The target is bS6, a protein of the small ribosomal subunit, from Mycoplasmatota.

Target sequence, possibly a single domain: MSKYEIMMIVDPKADVKVAFDLLSEVFGKGVQKAEKLENNRLAYKIKKSEFGQYVLANVETEGSNISEFTRRTNIIKEVLKITCYQLR

The site combines a face of beta strands with neighboring loops, and the binder is an 89-residue helical miniprotein.

Starting binder: MERERLLELIDRQLEAAKKRPQDGFIGRAIEILEEIKKVAEENPEDFKEKVKEALSEDDADSLQHASVLVDKEENELFIEFFEILGINQ

Here is the predicted structure of the unmutated complex.
């Protein structure tokens, strides 16, 4: 079990619920906190978008679940970017 | 002018980030900013190219995420950081 900080960026025209559902489906009870941030401006464009919906999550999980999460987000067009950072 | 402005933006972001818990994306961003500050200081004639060479895509993502977490004003000012480097276009 390791702790991760995850940032998800959802397409500004999509339902941000997709990010919360994905976190719950992959991590279940491992999700310690998940929140949509108020800021929606990207400091640089991602897939030609200047805006996005930020979801910040703290999870406790095994690395195999992080790999599964990454794989599933790559299939979901509404999720522009994920970044998972292992906490120390 | 652009090098001086870039260094100012880095210093401002470092100051703001260091007021917060220095773990996760914020902690990583501090490490990155300190490294690229030295690169820009040491390479006055080609700082843009040298900084871009030192800045991986993952590191640029970490800087963006940290700027969002610091506050809205710092995030919007950091748009200029990426514009100077040519990353946003």

The target's strands contribute Glu5, Ile6, Met7, Ile9, Tyr54, Leu56, Lys81, Thr83 and Tyr85, and its loops add Leu37 to Asn39, Arg41 to Ile46, and Leu87. All structures and changes in binding here come from computation, not experiment. Each round edits the binder and is compared with the current lead, initially the starting design.

## Round 1

Q: What does F82V, in helix 5, do?

A: Affinity is expected to stay about the same. Valine keeps target Ala43 but loses Tyr44, while binder Phe78 now meets Ala43, perhaps compensating. The edit is not kept.

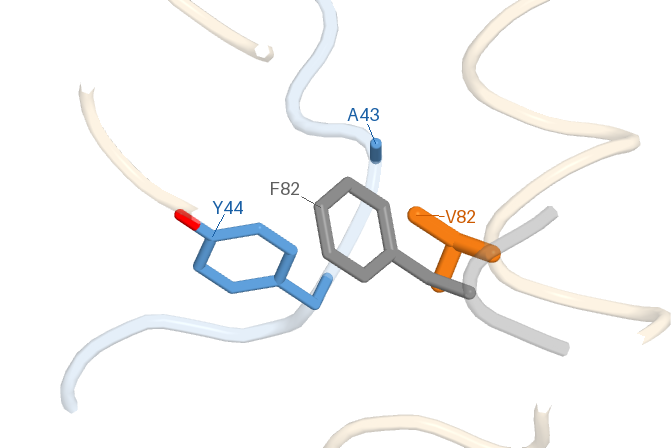
F82V beside target Ala43 and Tyr44, with the old side chain gray, the new one orange and target residues blue. Here and below, any dashes link polar atoms that lie close in one sampled model; some don't hold up in repeat predictions, and the text doesn't count them.

## Round 2

Q: How does F25Y, in helix 2, fare?

A: It is expected to reduce affinity and is dropped. Tyrosine adds hydrogen bonds to target Glu5 and Thr83 but loses phenylalanine's contact with Ile6. Burying a hydroxyl may cost more than those bonds repay.

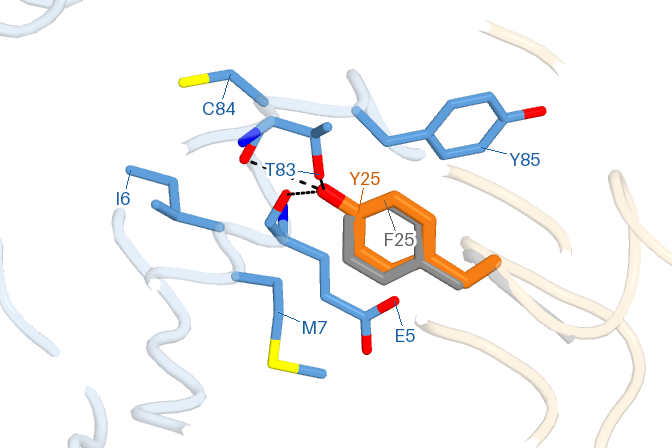
F25Y among target Glu5, Ile6, Met7, Thr83 and Tyr85.

## Round 3

Q: What follows from L69F, in helix 4?

A: Reduced affinity is expected, so leucine stays. Phenylalanine retains target Met7 and also reaches Leu56, but a rigid ring may fit this hydrophobic patch less comfortably.

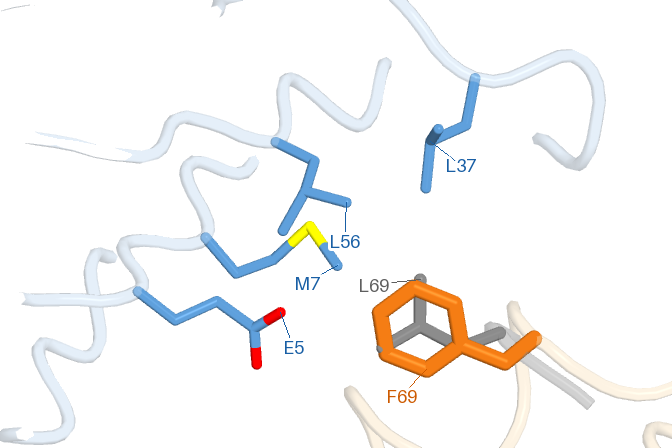
L69F near target Met7, Leu37 and Leu56.

## Round 4

Q: What about A60L/L69P/N88A, in helix 4 and the terminal loop?

A: The set is expected to reduce affinity and is discarded. Leu60 adds a backbone hydrogen bond to target Tyr44, Ala88 remains peripheral, and Pro69 loses target Met7. Helix-disrupting proline is a plausible cause, though it is not tested alone.

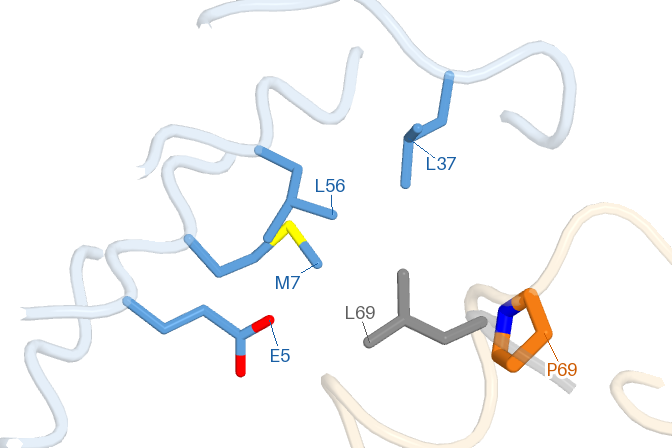
L69P near target Met7, Leu37 and Leu56.

## Round 5

Q: How does helix 4 respond to D61W/H65W/L69W?

A: Predicted affinity falls, and none is kept. Trp61 and Trp65 touch more of the target, but the salt bridges from binder Asp61 and Glu57 to target Lys81 vanish, as do Asp61's hydrogen bonds to target Tyr44. Trp69 trades target Met7 for Leu56. Added bulk apparently cannot replace these interactions.

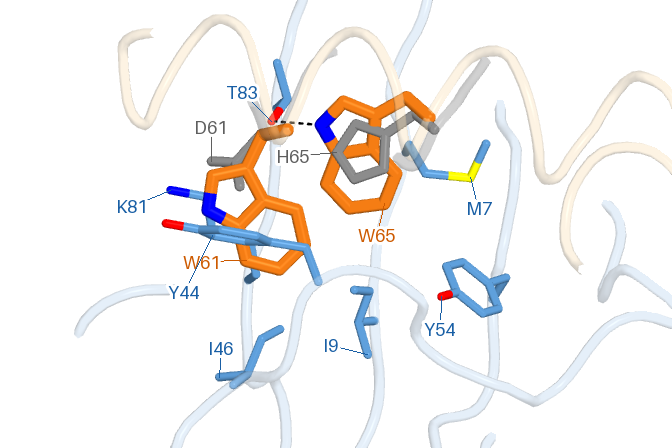
H65W and D61W among target Met7, Ile9, Tyr44, Lys81 and Thr83.

## Round 6

Q: What is the effect of K18R, in helix 1?

A: No real change in affinity is expected. Both side chains are positive and neither steadily contacts the target. Lysine stays.

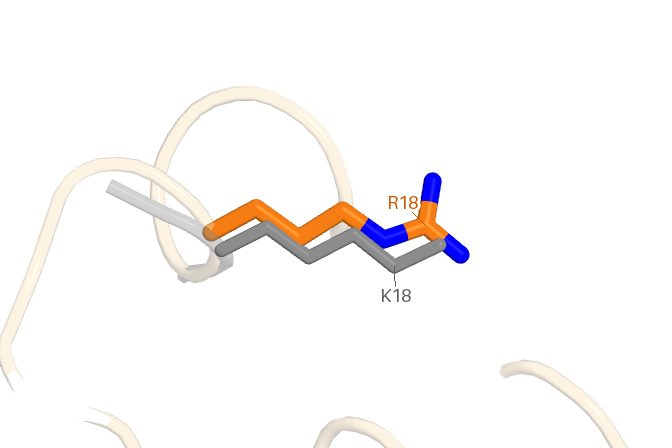
K18R, with no target residue close enough to show.

## Round 7

Q: What does N75Y, in helix 5, do?

A: Predicted affinity holds level, so the current lead stands. Tyrosine keeps the hydrogen bond to target Arg41's backbone and adds contacts with Asn39, Ala43 and Tyr54. Binder Ala60 and Gln64 lose contacts, possibly cancelling the gain.

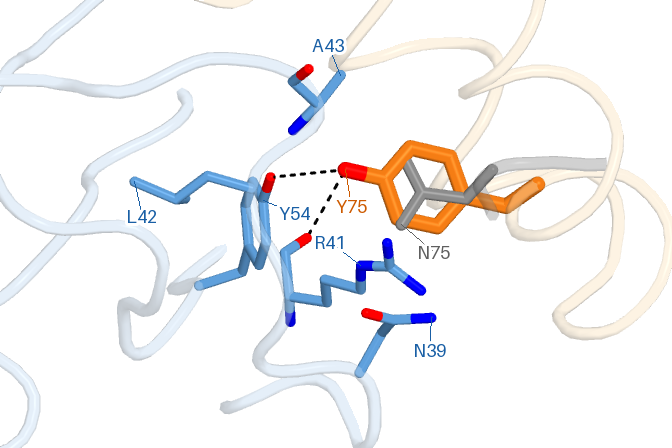
N75Y beside target Asn39, Arg41, Ala43 and Tyr54.

## Round 8

Q: How does A60I, in helix 4, compare?

A: It is expected to leave affinity much as it is, and is set aside. Isoleucine rests against target Tyr44 as alanine does, finding no new partner, while binder Glu57 loses its salt bridge to target Lys81.

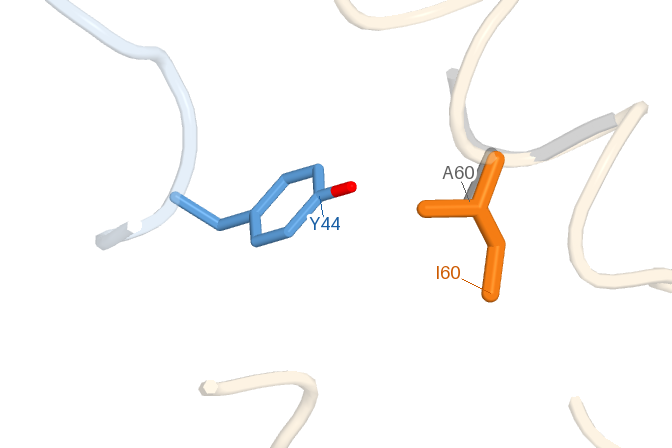
A60I next to target Tyr44.

## Round 9

Q: What comes of E57Y/F82N/I87L, spanning helix 4, helix 5 and the terminal loop?

A: Together they are expected to reduce affinity, and are dropped. Tyr57 gives up the salt bridge to target Lys81, while Asn82 and Leu87 only graze target Tyr44. Thinner hydrophobic cover on that ring may matter, but no single edit can be blamed.

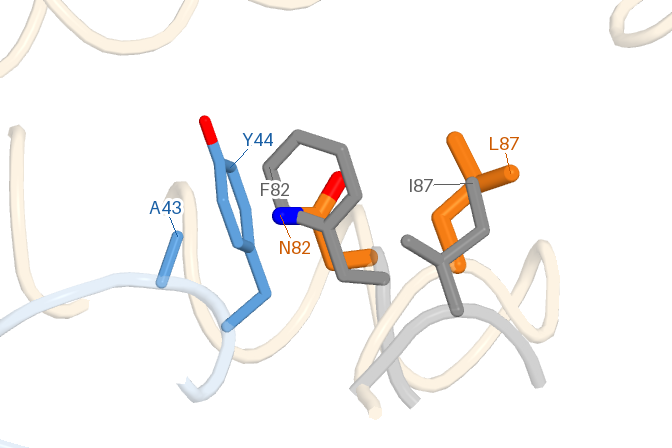
F82N and I87L beside target Ala43 and Tyr44.

## Round 10

Q: What happens with H65D, in helix 4?

A: Expected affinity is about unchanged, and histidine stays. Aspartate loses target Ile9 but preserves the Met7 contact and the hydrogen bond to Thr83, which may be enough here.

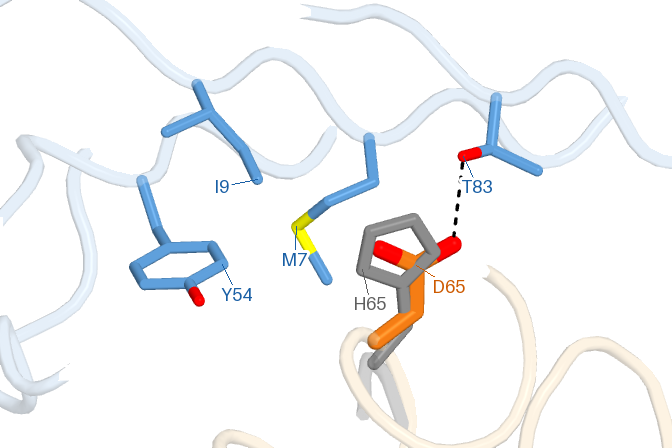
H65D among target Met7, Ile9, Tyr54 and Thr83.

## Round 11

Q: What does D71S, in the loop between helices 4 and 5, do?

A: It is expected to enhance affinity and joins the current lead. Neither residue steadily touches the target, so the contacts do not explain the gain.

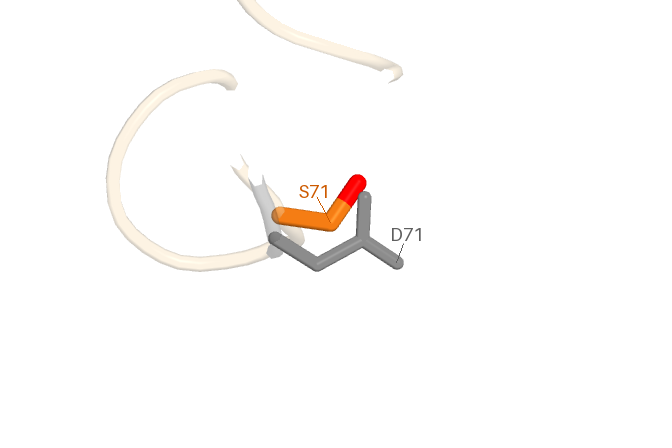
D71S, with no target residue close enough to show.

## Round 12

Q: How does L69S, in helix 4, fare?

A: A large reduction in affinity is expected, so leucine remains. Where leucine sits against target Met7, serine only brushes Met7 and Leu56. A small polar group probably leaves this oily patch poorly covered.

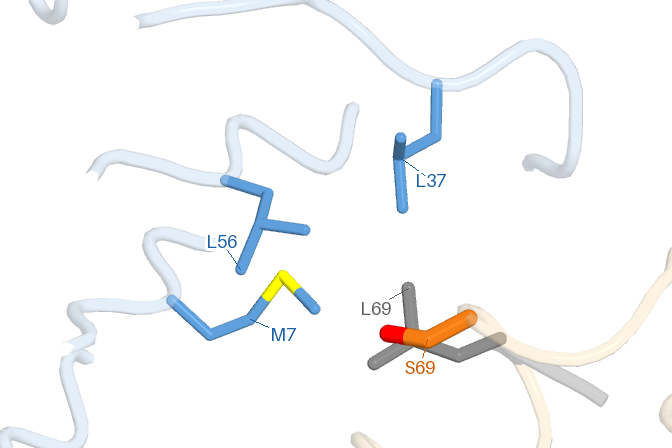
L69S near target Met7, Leu37 and Leu56.

## Round 13

Q: What follows from N75Q, in helix 5?

A: This edit is expected to enhance affinity greatly and is carried forward. Glutamine keeps the bond to target Arg41's backbone, lies against that residue and hydrogen-bonds to Asn39. Binder Val68 also gains target Leu37 and Asn39. The longer amide may reach this loop without the contact losses that accompany tyrosine.

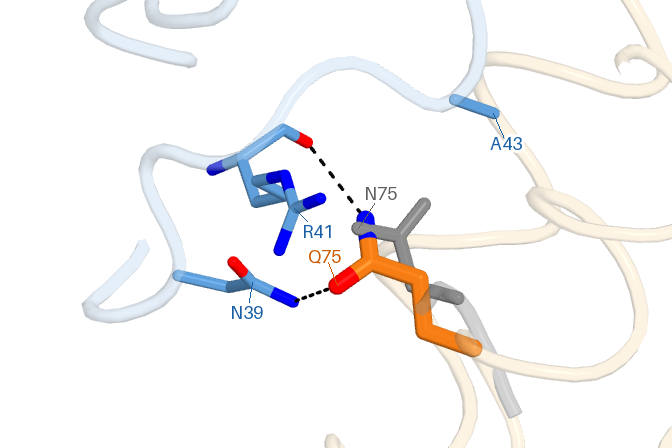
N75Q beside target Asn39, Arg41 and Ala43.

## Round 14

Q: What does A60M/S62Y/V68G, all in helix 4, do?

A: Enhanced affinity is expected, making this the current lead. Met60 adds a backbone hydrogen bond to target Tyr44, and Tyr62 reaches target Tyr85, which serine does not. Gly68 sheds valine's side-chain contacts, but its backbone and that of binder Ser67 bond to target Asn39, while binder Leu69 gains target Leu37 and Leu56.

A closer fit may outweigh losing the links from binder Glu57 to target Lys81 and binder Gln75 to target Asn39. The credit cannot be divided among the edits.

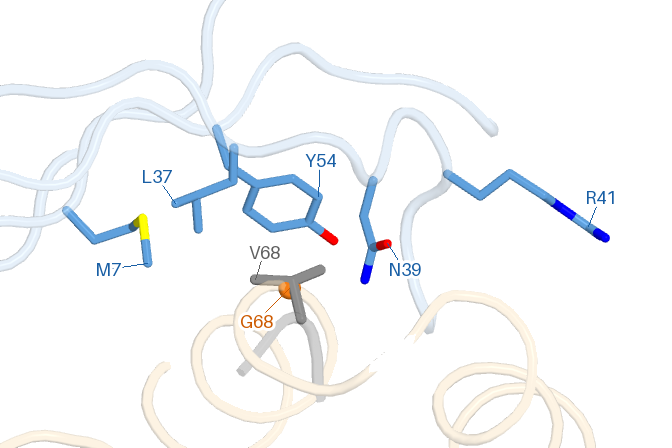
V68G among target Met7, Leu37, Asn39, Arg41 and Tyr54.

## Round 15

Q: What is the effect of S67M, in helix 4?

A: It is expected to reduce affinity sharply and is rejected. Methionine keeps the backbone bond to target Asn39 and adds contacts with Arg41, Leu42 and Ala43. However, binder Leu69 loses target Leu56, and binder Lys72 loses target Glu38 and Asn39, suggesting that the bulk wedges the surfaces apart.

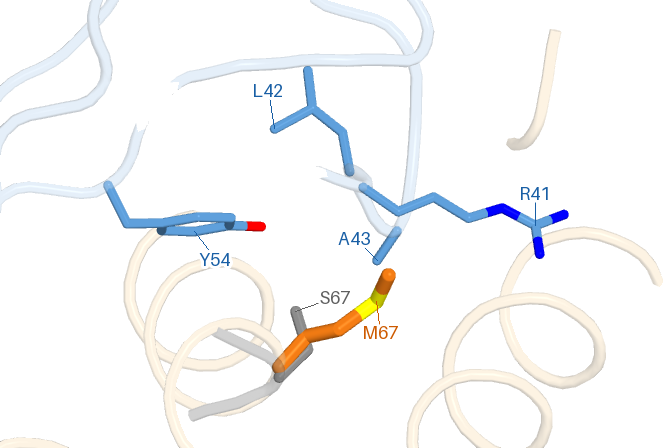
S67M beside target Arg41, Leu42, Ala43 and Tyr54.

## Round 16

Q: How does K72P, in helix 5, compare?

A: Predicted affinity hardly moves, and lysine stays. Proline retains target Glu38 but loses Asn39. It is probably tolerated because it sits at the start of the helix.

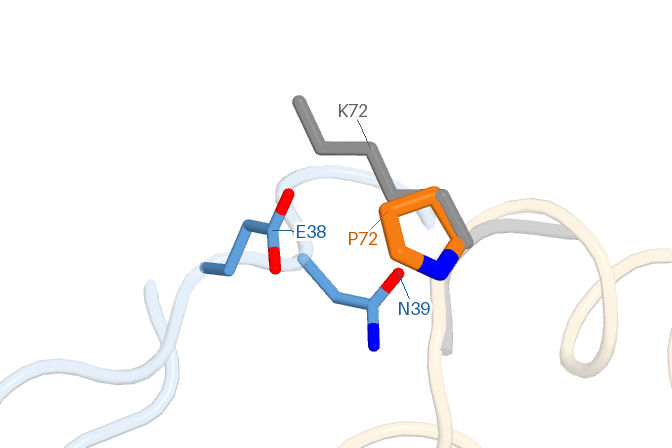
K72P next to target Glu38 and Asn39.

## Round 17

Q: What happens with D46E, in a binder loop?

A: Similar affinity is expected. The negative charge is conserved, and neither residue has a lasting target contact. The edit is not kept.

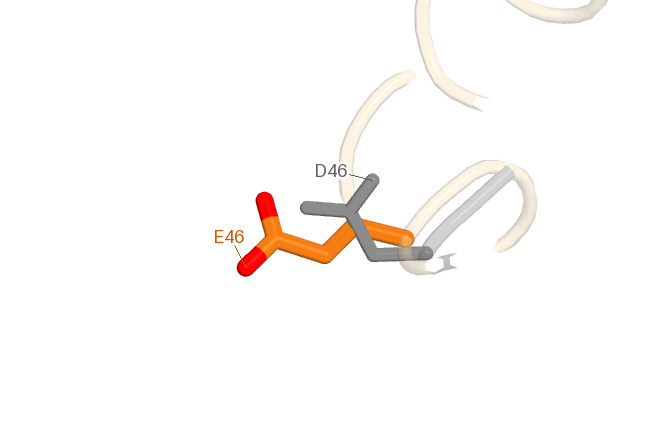
D46E, with no target residue close enough to show.

## Round 18

Q: What does L69M, in helix 4, do?

A: It is expected to be roughly neutral for affinity, so leucine stays. Methionine holds target Met7 while losing Leu37 and Leu56. A flexible hydrophobic chain of similar size seems an adequate substitute.

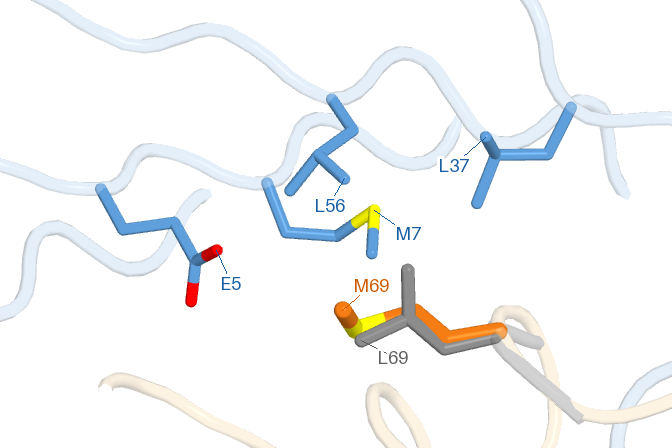
L69M near target Met7, Leu37 and Leu56.

## What the target wants

The best design comes from round 14 and carries A60M/S62Y/V68G/D71S/N75Q. It is expected to bind far more tightly than the start, and its interface is modelled with confidence.

Final binder: MERERLLELIDRQLEAAKKRPQDGFIGRAIEILEEIKKVAEENPEDFKEKVKEALSEDDMDYLQHASGLVSKEEQELFIEFFEILGINQ

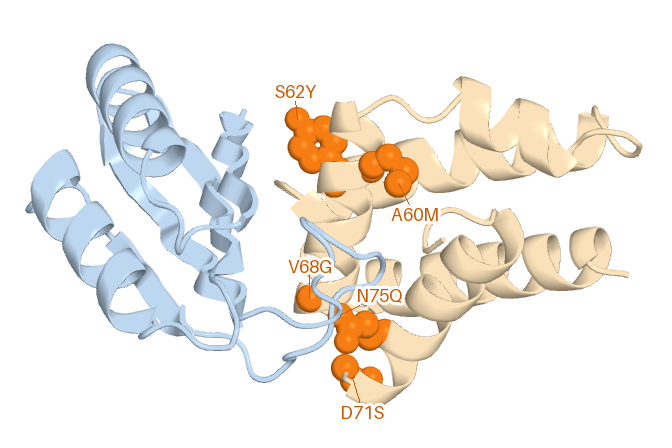
The final complex, with the target pale blue, the binder pale orange and side chains that differ from the start as orange spheres.

Across the strands, the predictions favor well-fitted hydrophobic groups: binder Phe25 against target Ile6, Met7 and Tyr85, and leucine or methionine at binder position 69 against target Met7. Binder Asp61 pairs with target Lys81, and histidine or aspartate at position 65 hydrogen-bonds to target Thr83.

Along the loops, they favor binder Gln75 beside target Asn39 and Arg41, with a small Ser67 nearby. Binder Gln64 bonds to the backbone of target Ala43 and Tyr44, while binder Ile79, Phe82 and Ile87 provide hydrophobic cover. Binder Met60, Tyr62 and Gly68 are favored as a set, and Ser71 without any steady contact.

The predictions argue against tyrosine at binder position 25, aromatic or small polar residues at 69, and bulk at 67, even where such edits create new contacts.